Designing a Minibinder for the ParE Toxin of Olivibacter

How does a small protein grip a surface that is both oily and charged? On ParE, the toxin of the parDE toxin-antitoxin system, our site mixes aliphatic and aromatic side chains with acids and bases. A binder must cover the first kind without stranding the second away from water.

The target: MRSIKLLERAEKELYASAEWYEEQQKGLSGKFVKRISATLNSVKNSPLLFPIRTGDDIRFAPVKVFPFVIIYWFDQPNDTVYVISIFHTSMAPNYPNKG

The starting binder, 93 residues long: DNRVLLFIKFLRVGDDKYIIDIYRRGGFKEFSVYKRDDDGDIKLKASGAAPNASLLEILKLALKAVNINFDDYEDEVRERVEKYLNDDDDDDQ

Modelled complex:
């Protein structure tokens, strides 16, 4: 069974971003987490779908609606996806207001 | 305020393969180094930060944090690292 694991940076980024969105608007963290989860599920189901961006099998999966990408590696011999970062992109105009 | 992603790549040193990320936050660069443990999982091995460091300097610090002296790895490793640091779009794979 394919595993998906968030490395420490990605885990911290997820919690910090979710907290920041909730501070901007009540309930916004829930919408954010849903979009992250949908993208993680797409990656888990089709880990080779998204293009390699850094030439060492590190792939970027864009998150819909929110300005984030999921940066991950698919460890094919172990059938495991390692999420290295849930990275906020530089596309600031698509974000809710920051506090 | 926002972190800027500067570097996230595999770096091979000898028989070992590391995942290294480097971000800039204000006047600091932050790094994390991950490696596969004996149990087969990828684990955080080191992290740190330095003020006013160049990208090469913070990378050397990251490698030193996992007991790798960058200068002991001759032109092959140095050339690979410099290529990664000068290329936002790795083109030689």
């Amino acid at each position: 069974m394919r595993s998906i694991k968030l490395l420490e940076r990605a885990e911290k980024e997820l919690y910090a971003s979710a907290e920041w969105y909730e501070e901007q608007q009540k309930g916004l963290s829930g919408k954010f987490v849903k979009r992250i989860s949908a993208t993680l599920n797409s990656v888990k189901n089709s880990p080779l779908l998204f293009p390699i961006r850094t030439g060492d099998d590190i792939r970027f999966a864009p998150v819909k609606v929110f300005p984030f990408v999921i940066i991950y590696w698919f460890d094919q011999p172990n059938d495991t996806v390692y999420v290295i970062s849930i990275f906020h992109t530089s596309m600031a105009p698509n974000y809710p207001n920051k506090g | 305020d926002n972190r800027v992603l500067l570097f996230i790549k595999f770096l091979r040193v000898g028989d070992d393969k590391y995942i290294i990320d480097i971000y800039r936050r204000g006047g600091f660069k932050e790094f994390s180094v991950y490696k596969r443990d004996d149990d087969g999982d990828i684990k955080l091995k080191a992290s740190g930060a330095a003020p006013n460091a160049s990208l090469l300097e913070i990378l050397k610090l990251a490698l030193k944090a996992v007991n790798i002296n960058f200068d002991d790895y001759e032109d092959e490793v140095r050339e690979r690292v410099e290529k990664y640091l000068n290329d936002d779009d790795d083109d030689d794979q």

All structures and effects on binding here come from computer prediction, and none has been measured. Each round alters the running best, which is initially the starting binder.

Round 1. Problem: Is the E79D variant expected to keep, gain or lose binding? Solution: It is likely to keep it. Position 79, in the binder's second helix, makes no lasting contact with the target as either Glu or Asp. Shortening the acid preserves its charge and seems to matter little. The running best stays.

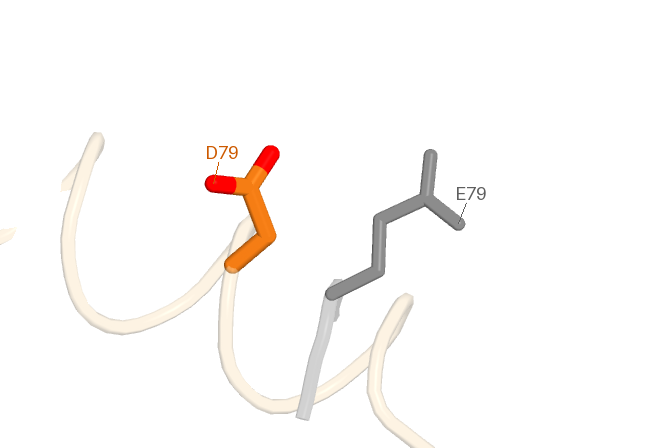
E79D, with no target residue near enough to draw; close-ups show the old side chain in gray, the new in orange and target residues in blue. Throughout, dashed lines are the polar contacts of just the one model drawn; some don't hold up in repeat predictions, and the text doesn't count them.

Round 2. Problem: Is this binder improved by F10I? Solution: It appears so; predicted binding rises. Phe10, in the binder's first strand, lies against the target's Asp56, Ile58 and Trp73. Ile keeps the two hydrophobic partners and leaves the acid. Meanwhile binder Ile19 reaches Trp73, and binder Lys9 hydrogen bonds to target Thr54 and rests on Gly55. Perhaps the smaller, branched side chain lets its neighbours settle closer. F10I is carried forward.

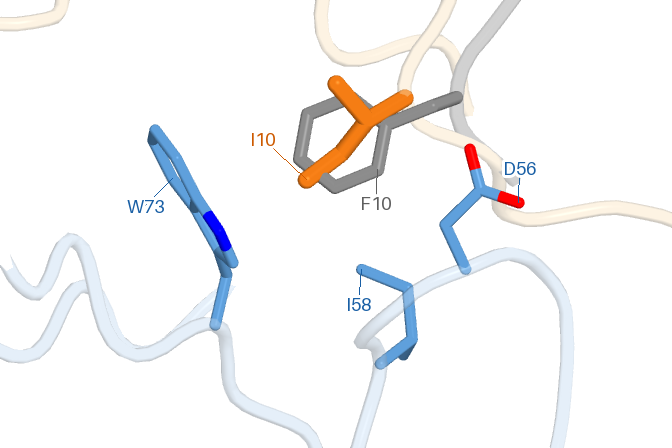
F10I with target Asp56, Ile58 and Trp73.

Round 3. Problem: Does D38K leave predicted binding unchanged? Solution: No, it goes down. Neither Asp nor Lys at this binder loop position holds on to the target. Elsewhere, binder Lys9 leaves target Thr54 and Gly55, and both it and binder Arg80 form salt bridges with target Asp56. These indirect shifts do not clearly explain the loss. Asp38 stays.

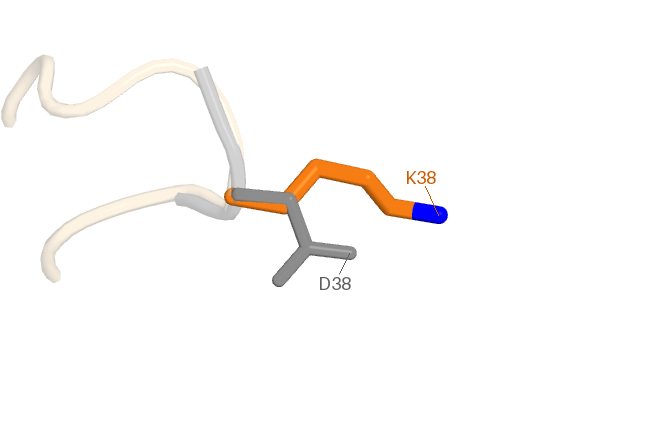
D38K, with no target residue near enough to draw.

Round 4. Problem: Would the D21E variant bind more weakly than the running best, or more strongly? Solution: Far more weakly, by prediction. Asp21, in the binder's second strand, forms a salt bridge with target Arg9. With Glu, no reliable complex emerges. The charge is the same, so we may infer that one extra methylene puts the carboxylate in the wrong place. Asp21 stays.

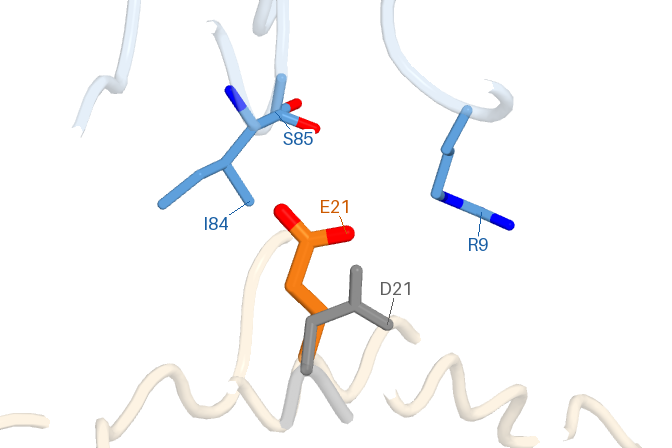
D21E with target Arg9, Ile84 and Ser85.

Round 5. Problem: How do L6S, K9E, Y23N and D41Q together alter recognition of the target? Solution: Modelled recognition worsens. In the binder, Ser6 gains a hydrogen bond to target Arg9, and Asn23 stays against that arginine. But Glu9 only grazes target Thr54 and Gly55, and Gln41 reduces a salt bridge with target Lys5 to a hydrogen bond. The binder shifts, gaining salt bridges to target Asp56 and Asp57 while its Leu5 leaves target Phe87. We cannot single out a culprit, and all four changes are dropped.

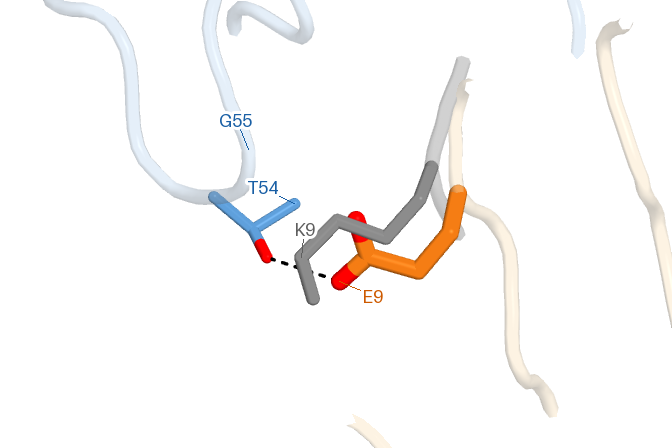
K9E with target Thr54 and Gly55.

Round 6. Problem: Should we expect the V4L variant to keep, gain or lose binding? Solution: It probably keeps it. Val4, in the binder's opening loop, has no steady partner, whereas the longer Leu reaches target Phe87. Binder Lys9, however, loses target Thr54 and Gly55, so gain and loss may cancel. The running best is unchanged.

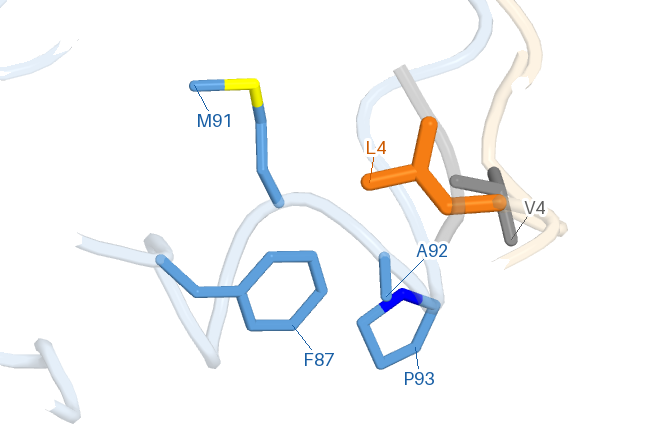
V4L with target Phe87, Met91, Ala92 and Pro93.

Round 7. Problem: Is the binder improved by N2D, K9Y, Y23I and Y34L? Solution: It appears not; predicted binding worsens greatly. The variant finds no convincing position on the target. Binder Asn2 had no steady contact, but Lys9 held target Thr54, and Tyr23 lay against target Arg9. Tyr34, in the third strand, covered target Leu7 and hydrogen bonded to the Arg9 backbone, which a Leu side chain cannot do. Any of these losses could matter, and nothing is kept.

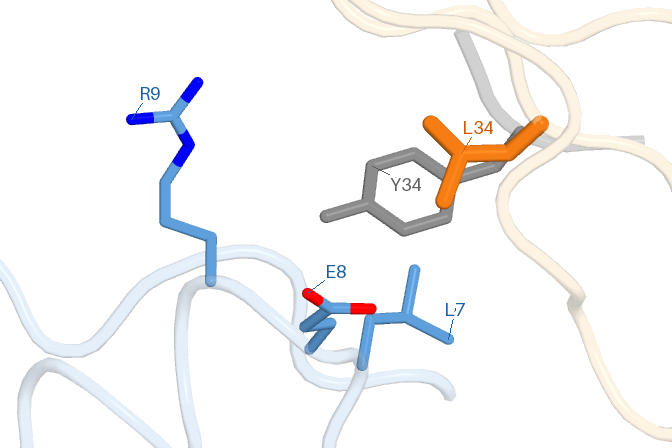
Y34L, laid onto the earlier design's pose, with target Leu7, Glu8 and Arg9.

Round 8. Problem: Do D1A, L5Q, L6K and Y34Q leave binding unchanged? Solution: No, it is computed to fall steeply, with no dependable complex. Binder Asp1 and Leu6 had no lasting partners, but Leu5 touched target Phe87 and Tyr34 covered target Leu7. Polar Gln plausibly suits both hydrophobic contacts poorly, though neither change is tested alone. The set is discarded.

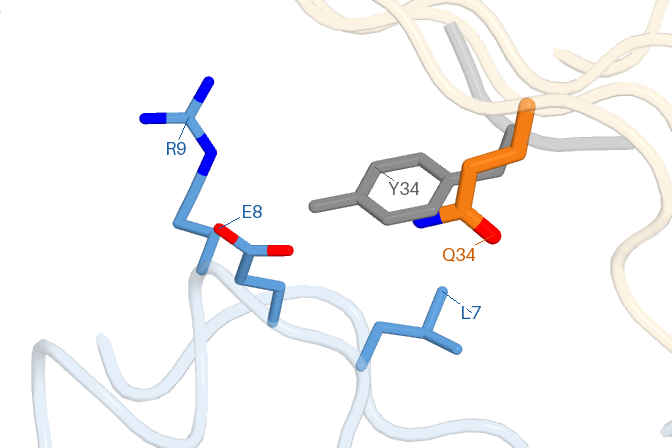
Y34Q, laid onto the earlier design's pose, with target Leu7, Glu8 and Arg9.

Round 9. Problem: With D1G, K17E, D21Q and D88E, would binding be weaker or stronger? Solution: Weaker, the prediction suggests. The binder shifts, and its neutral Gln21 merely brushes target Arg9, where Asp made a salt bridge. Binder Glu17 scarcely reaches target Trp73, which Lys lay against, while Gly1 and Glu88 hold nothing. Binder Arg25 also comes near the like-charged Arg9. Poorer charge pairing is a reasonable guess at the cause. None of the four is adopted.

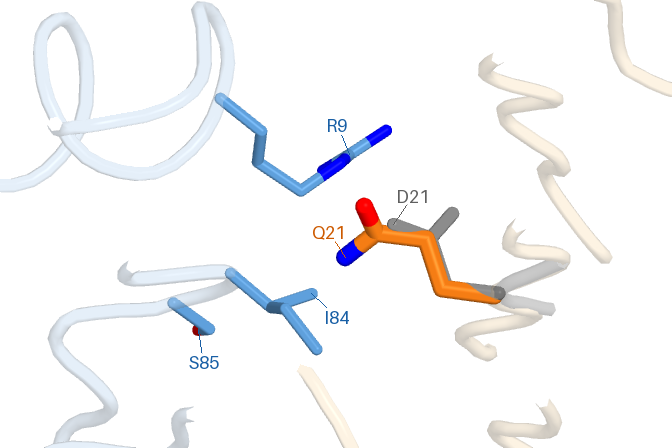
D21Q with target Arg9, Ile84 and Ser85.

Round 10. Problem: How does D21N alter the way the binder recognises the target? Solution: Predicted recognition worsens sharply, and no trustworthy complex forms. Asn is about the size of Asp but has no charge to offer target Arg9. Set this beside Glu and Gln, and binder position 21 seems to need both the negative charge and the short reach. Asp21 remains.

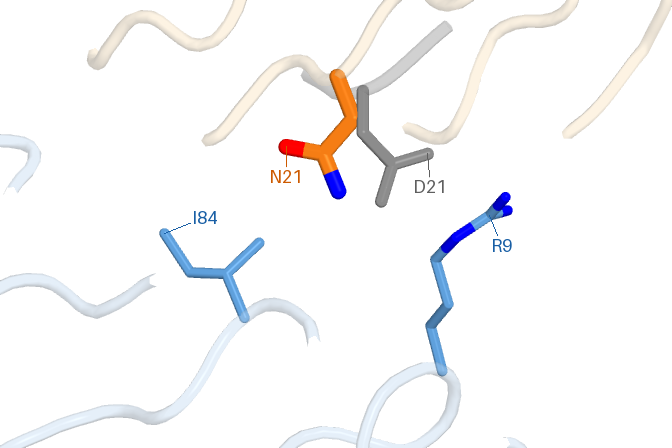
D21N with target Arg9 and Ile84.

Round 11. Problem: Is the L44R variant expected to keep, gain or lose binding? Solution: It is likely to lose binding. Leu44, in the binder's fourth strand, only skims target Glu8. Arg forms a salt bridge with that acid but also approaches target Lys12, and binder Lys9 trades target Thr54 and Gly55 for Asp56. Repulsion from Lys12 may outweigh the new pairing, so always inspect a charge's neighbours. Leu44 stays.

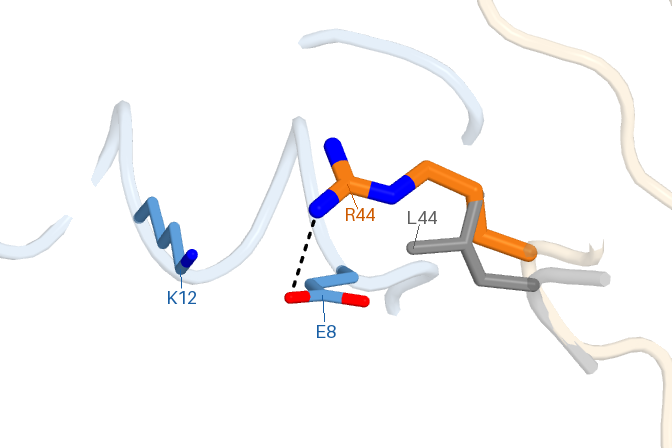
L44R with target Glu8 and Lys12.

Round 12. Problem: Is this binder improved by D88L? Solution: It appears not; modelled binding worsens. Asp88, in the binder's second helix, lies at the fringe of target Thr54, while Leu just brushes target Asn94. The new hydrophobic side chain thus finds little to cover. Binder Lys9 again moves from Thr54 and Gly55 to Asp56. The change is dropped.

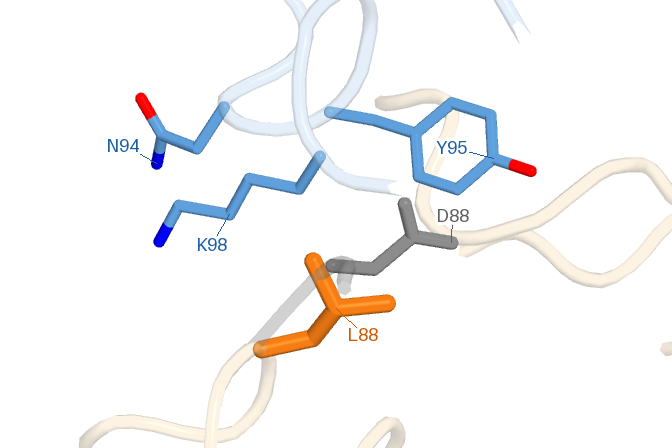
D88L, the old binder laid onto the new pose, with target Asn94, Tyr95 and Lys98.

Round 13. Problem: Does D88N leave binding unchanged? Solution: No, the prediction goes down. Binder Asn88 makes only glancing contact with target Tyr95, and binder Lys9 loses target Thr54 and Gly55. Both Leu and Asn remove a negative charge, which may matter, but such faint contacts cannot establish why. Asp88 stays.

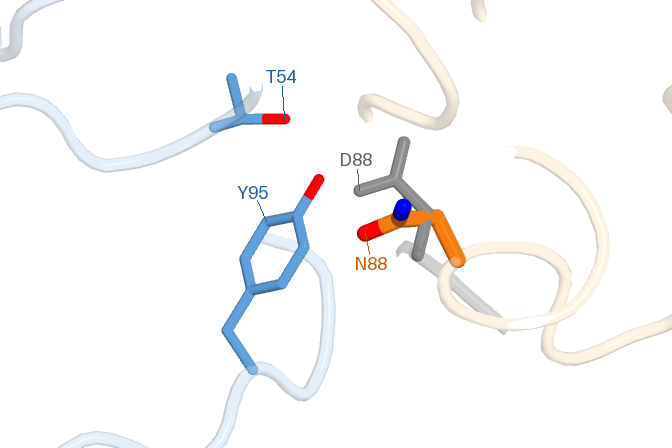
D88N with target Thr54 and Tyr95.

Round 14. Problem: Would the K9M variant bind more weakly or more strongly? Solution: Much more weakly, as modelled, with no credible placement on the target. Met resembles the long stem of binder Lys9 but lacks its charged amine. That tip presumably matters beside the target's polar Thr54 and acidic Asp56, which also fits the earlier variants carrying Glu or Tyr here. Lys9 is retained.

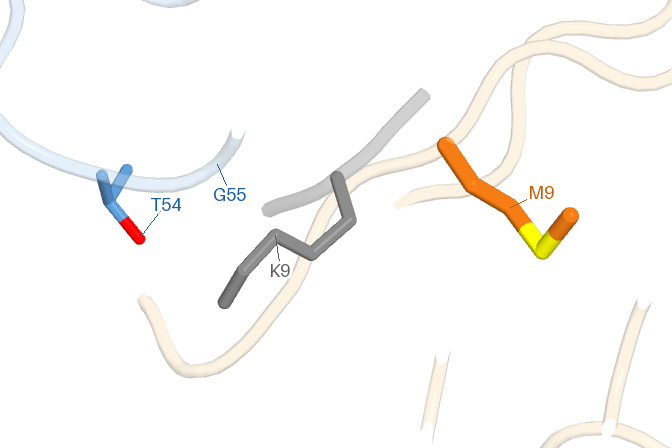
K9M with target Thr54 and Gly55.

Round 15. Problem: How do V4E, L6F, I19F and L44N alter recognition? Solution: It is predicted to worsen greatly, leaving no reliable complex. Binder Val4, Leu6 and Leu44 had little hold on the target, but Ile19, in the second strand, fitted against target Trp73 and Ile84. A bulky Phe could crowd that spot, although the other changes may contribute. All are set aside.

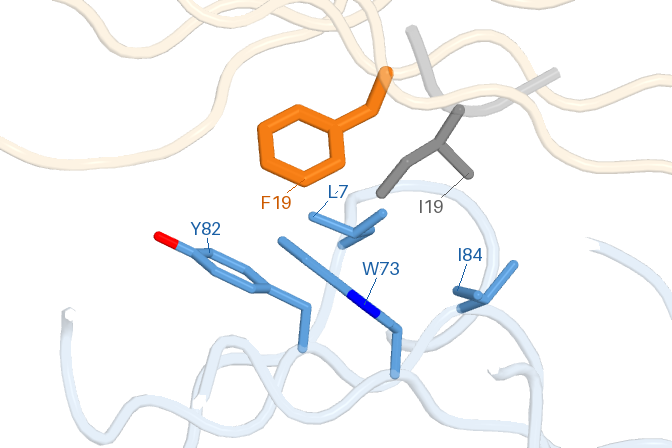
I19F with target Leu7, Trp73, Tyr82 and Ile84.

Round 16. Problem: With L5N, I10V, I19E and Y23N, should we expect binding to be kept, gained or lost? Solution: Lost, and by a wide margin; the predicted arrangement is unreliable. Binder Leu5 met target Phe87, Ile10 met Ile58 and Trp73, and Tyr23 met Arg9. Each becomes smaller or more polar, while Glu19 would put a charge against target Trp73 and Ile84. The combined loss of hydrophobic surface is a likely cause. The running best stands.

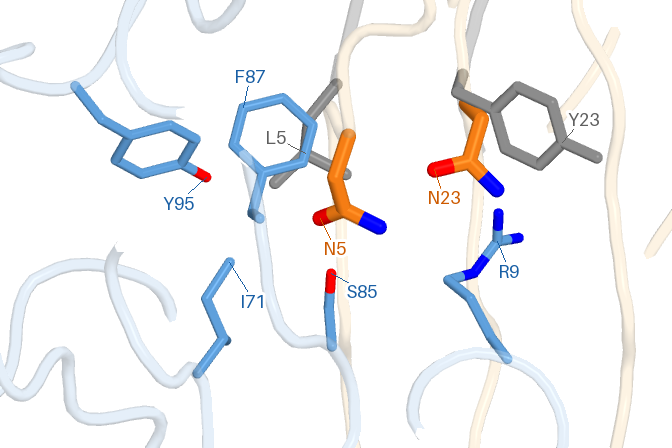
L5N and Y23N, laid onto the earlier design's pose, with target Arg9, Ile71, Ser85, Phe87 and Tyr95.

Round 17. Problem: Is the binder improved by D1G, I10H, K17E and I42N? Solution: It appears not; computed binding is far worse, with no convincing complex. Binder Ile10, Lys17 and Ile42 all touched target Trp73, and Ile42 also covered target Leu7 and Tyr82. His, Glu and Asn probably make a poor cover for this oily patch, though we cannot divide the blame. Nothing carries forward.

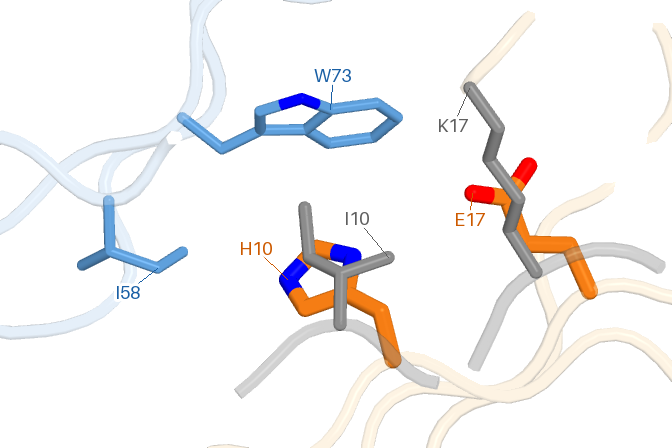
I10H and K17E, laid onto the earlier design's pose, with target Ile58 and Trp73.

Round 18. Problem: Do V4E, K9F, I10F and I42L leave binding unchanged? Solution: No, predicted binding drops greatly, and the binder cannot be placed with confidence. Phe9 removes the binder's amine near target Thr54, Phe10 undoes the gain of round 2 beside target Ile58 and Trp73, and Leu42 reshapes the contact with target Leu7 and Tyr82. The Lys9 loss might suffice, judging from K9M, but is not isolated here. We keep none.

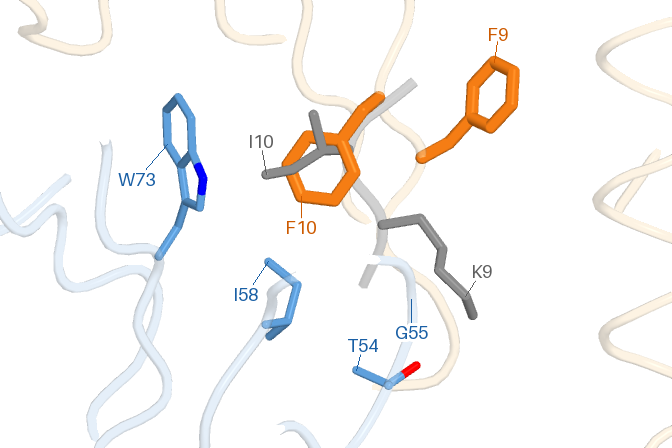
I10F and K9F, laid onto the earlier design's pose, with target Thr54, Gly55, Ile58 and Trp73.

Round 19. Problem: With L5P, L6P, I42V and S47E, would binding be weaker or stronger? Solution: Far stronger, the prediction says. The binder shifts: Pro5 meets target Phe60 where Leu met Phe87, and position 6, previously idle, now covers target Ile71 and Phe87. Binder Val42 keeps target Leu7 and Tyr82 but releases Trp73, and position 47 still holds nothing. Binder Arg3 leaves the like-charged target Arg9 and a salt bridge with Glu13 for Ser90. Binder Lys9 exchanges its Thr54 hydrogen bond for a salt bridge with target Asp56, to which the Ile10 backbone also hydrogen bonds. The prolines may stiffen the loop into a fitting shape, but the credit belongs to the set. All four are carried forward.

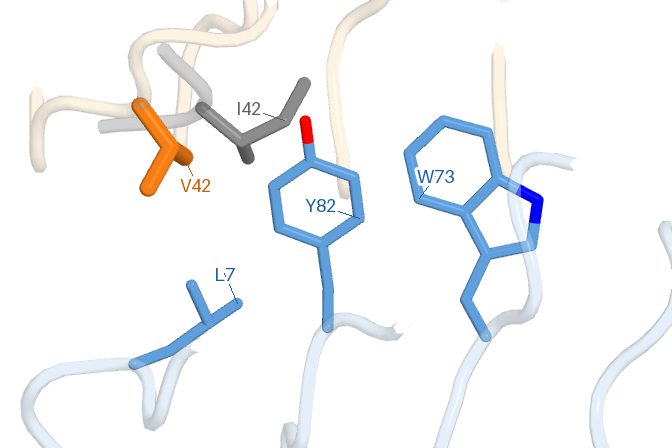
I42V with target Leu7, Trp73 and Tyr82.

The best design overall combines L5P, L6P, F10I, I42V and S47E. It is predicted to bind far better than the starting binder, and its interface is modelled with confidence.

Its sequence: DNRVPPFIKILRVGDDKYIIDIYRRGGFKEFSVYKRDDDGDVKLKAEGAAPNASLLEILKLALKAVNINFDDYEDEVRERVEKYLNDDDDDDQ

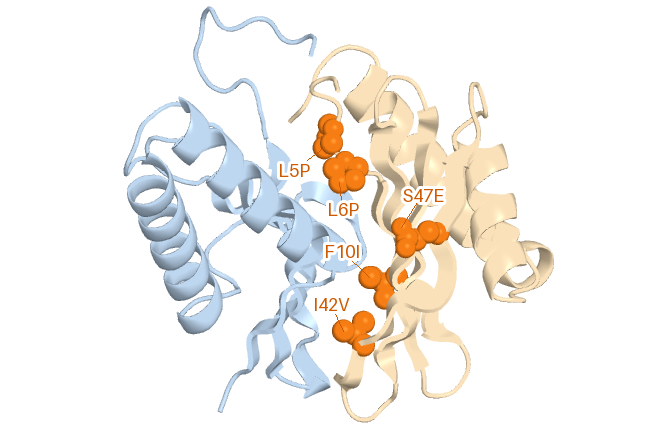
The whole final complex, with the target pale blue, the binder pale orange and side chains that differ from the start as orange spheres.

So what does this target want? The predictions favor compact hydrophobic side chains at binder positions 8, 10, 19 and 42, covering the target's Leu7, Ile58, Trp73, Tyr82 and Ile84. At position 10, Ile does better than Phe. Prolines at 5 and 6, tested only together with other changes, extend that cover to target Phe60, Ile71 and Phe87.

Around this core they favor well-placed charges: binder Asp21 for target Arg9, Lys9 for Asp56, Arg36 for Asp75 and Asp41 for Lys5. The first two have the firmest support, from single changes. Binder Tyr23 and Tyr34 add aromatic contacts with target Arg9 and Leu7 respectively.

The predictions argue against lengthening or neutralising binder Asp21, removing the amine of Lys9, or placing Arg at position 44 near target Lys12. Less directly, they discourage polar replacements in the hydrophobic core. Even binder Asp38 and Asp88, which hardly meet the target, are best left as they are.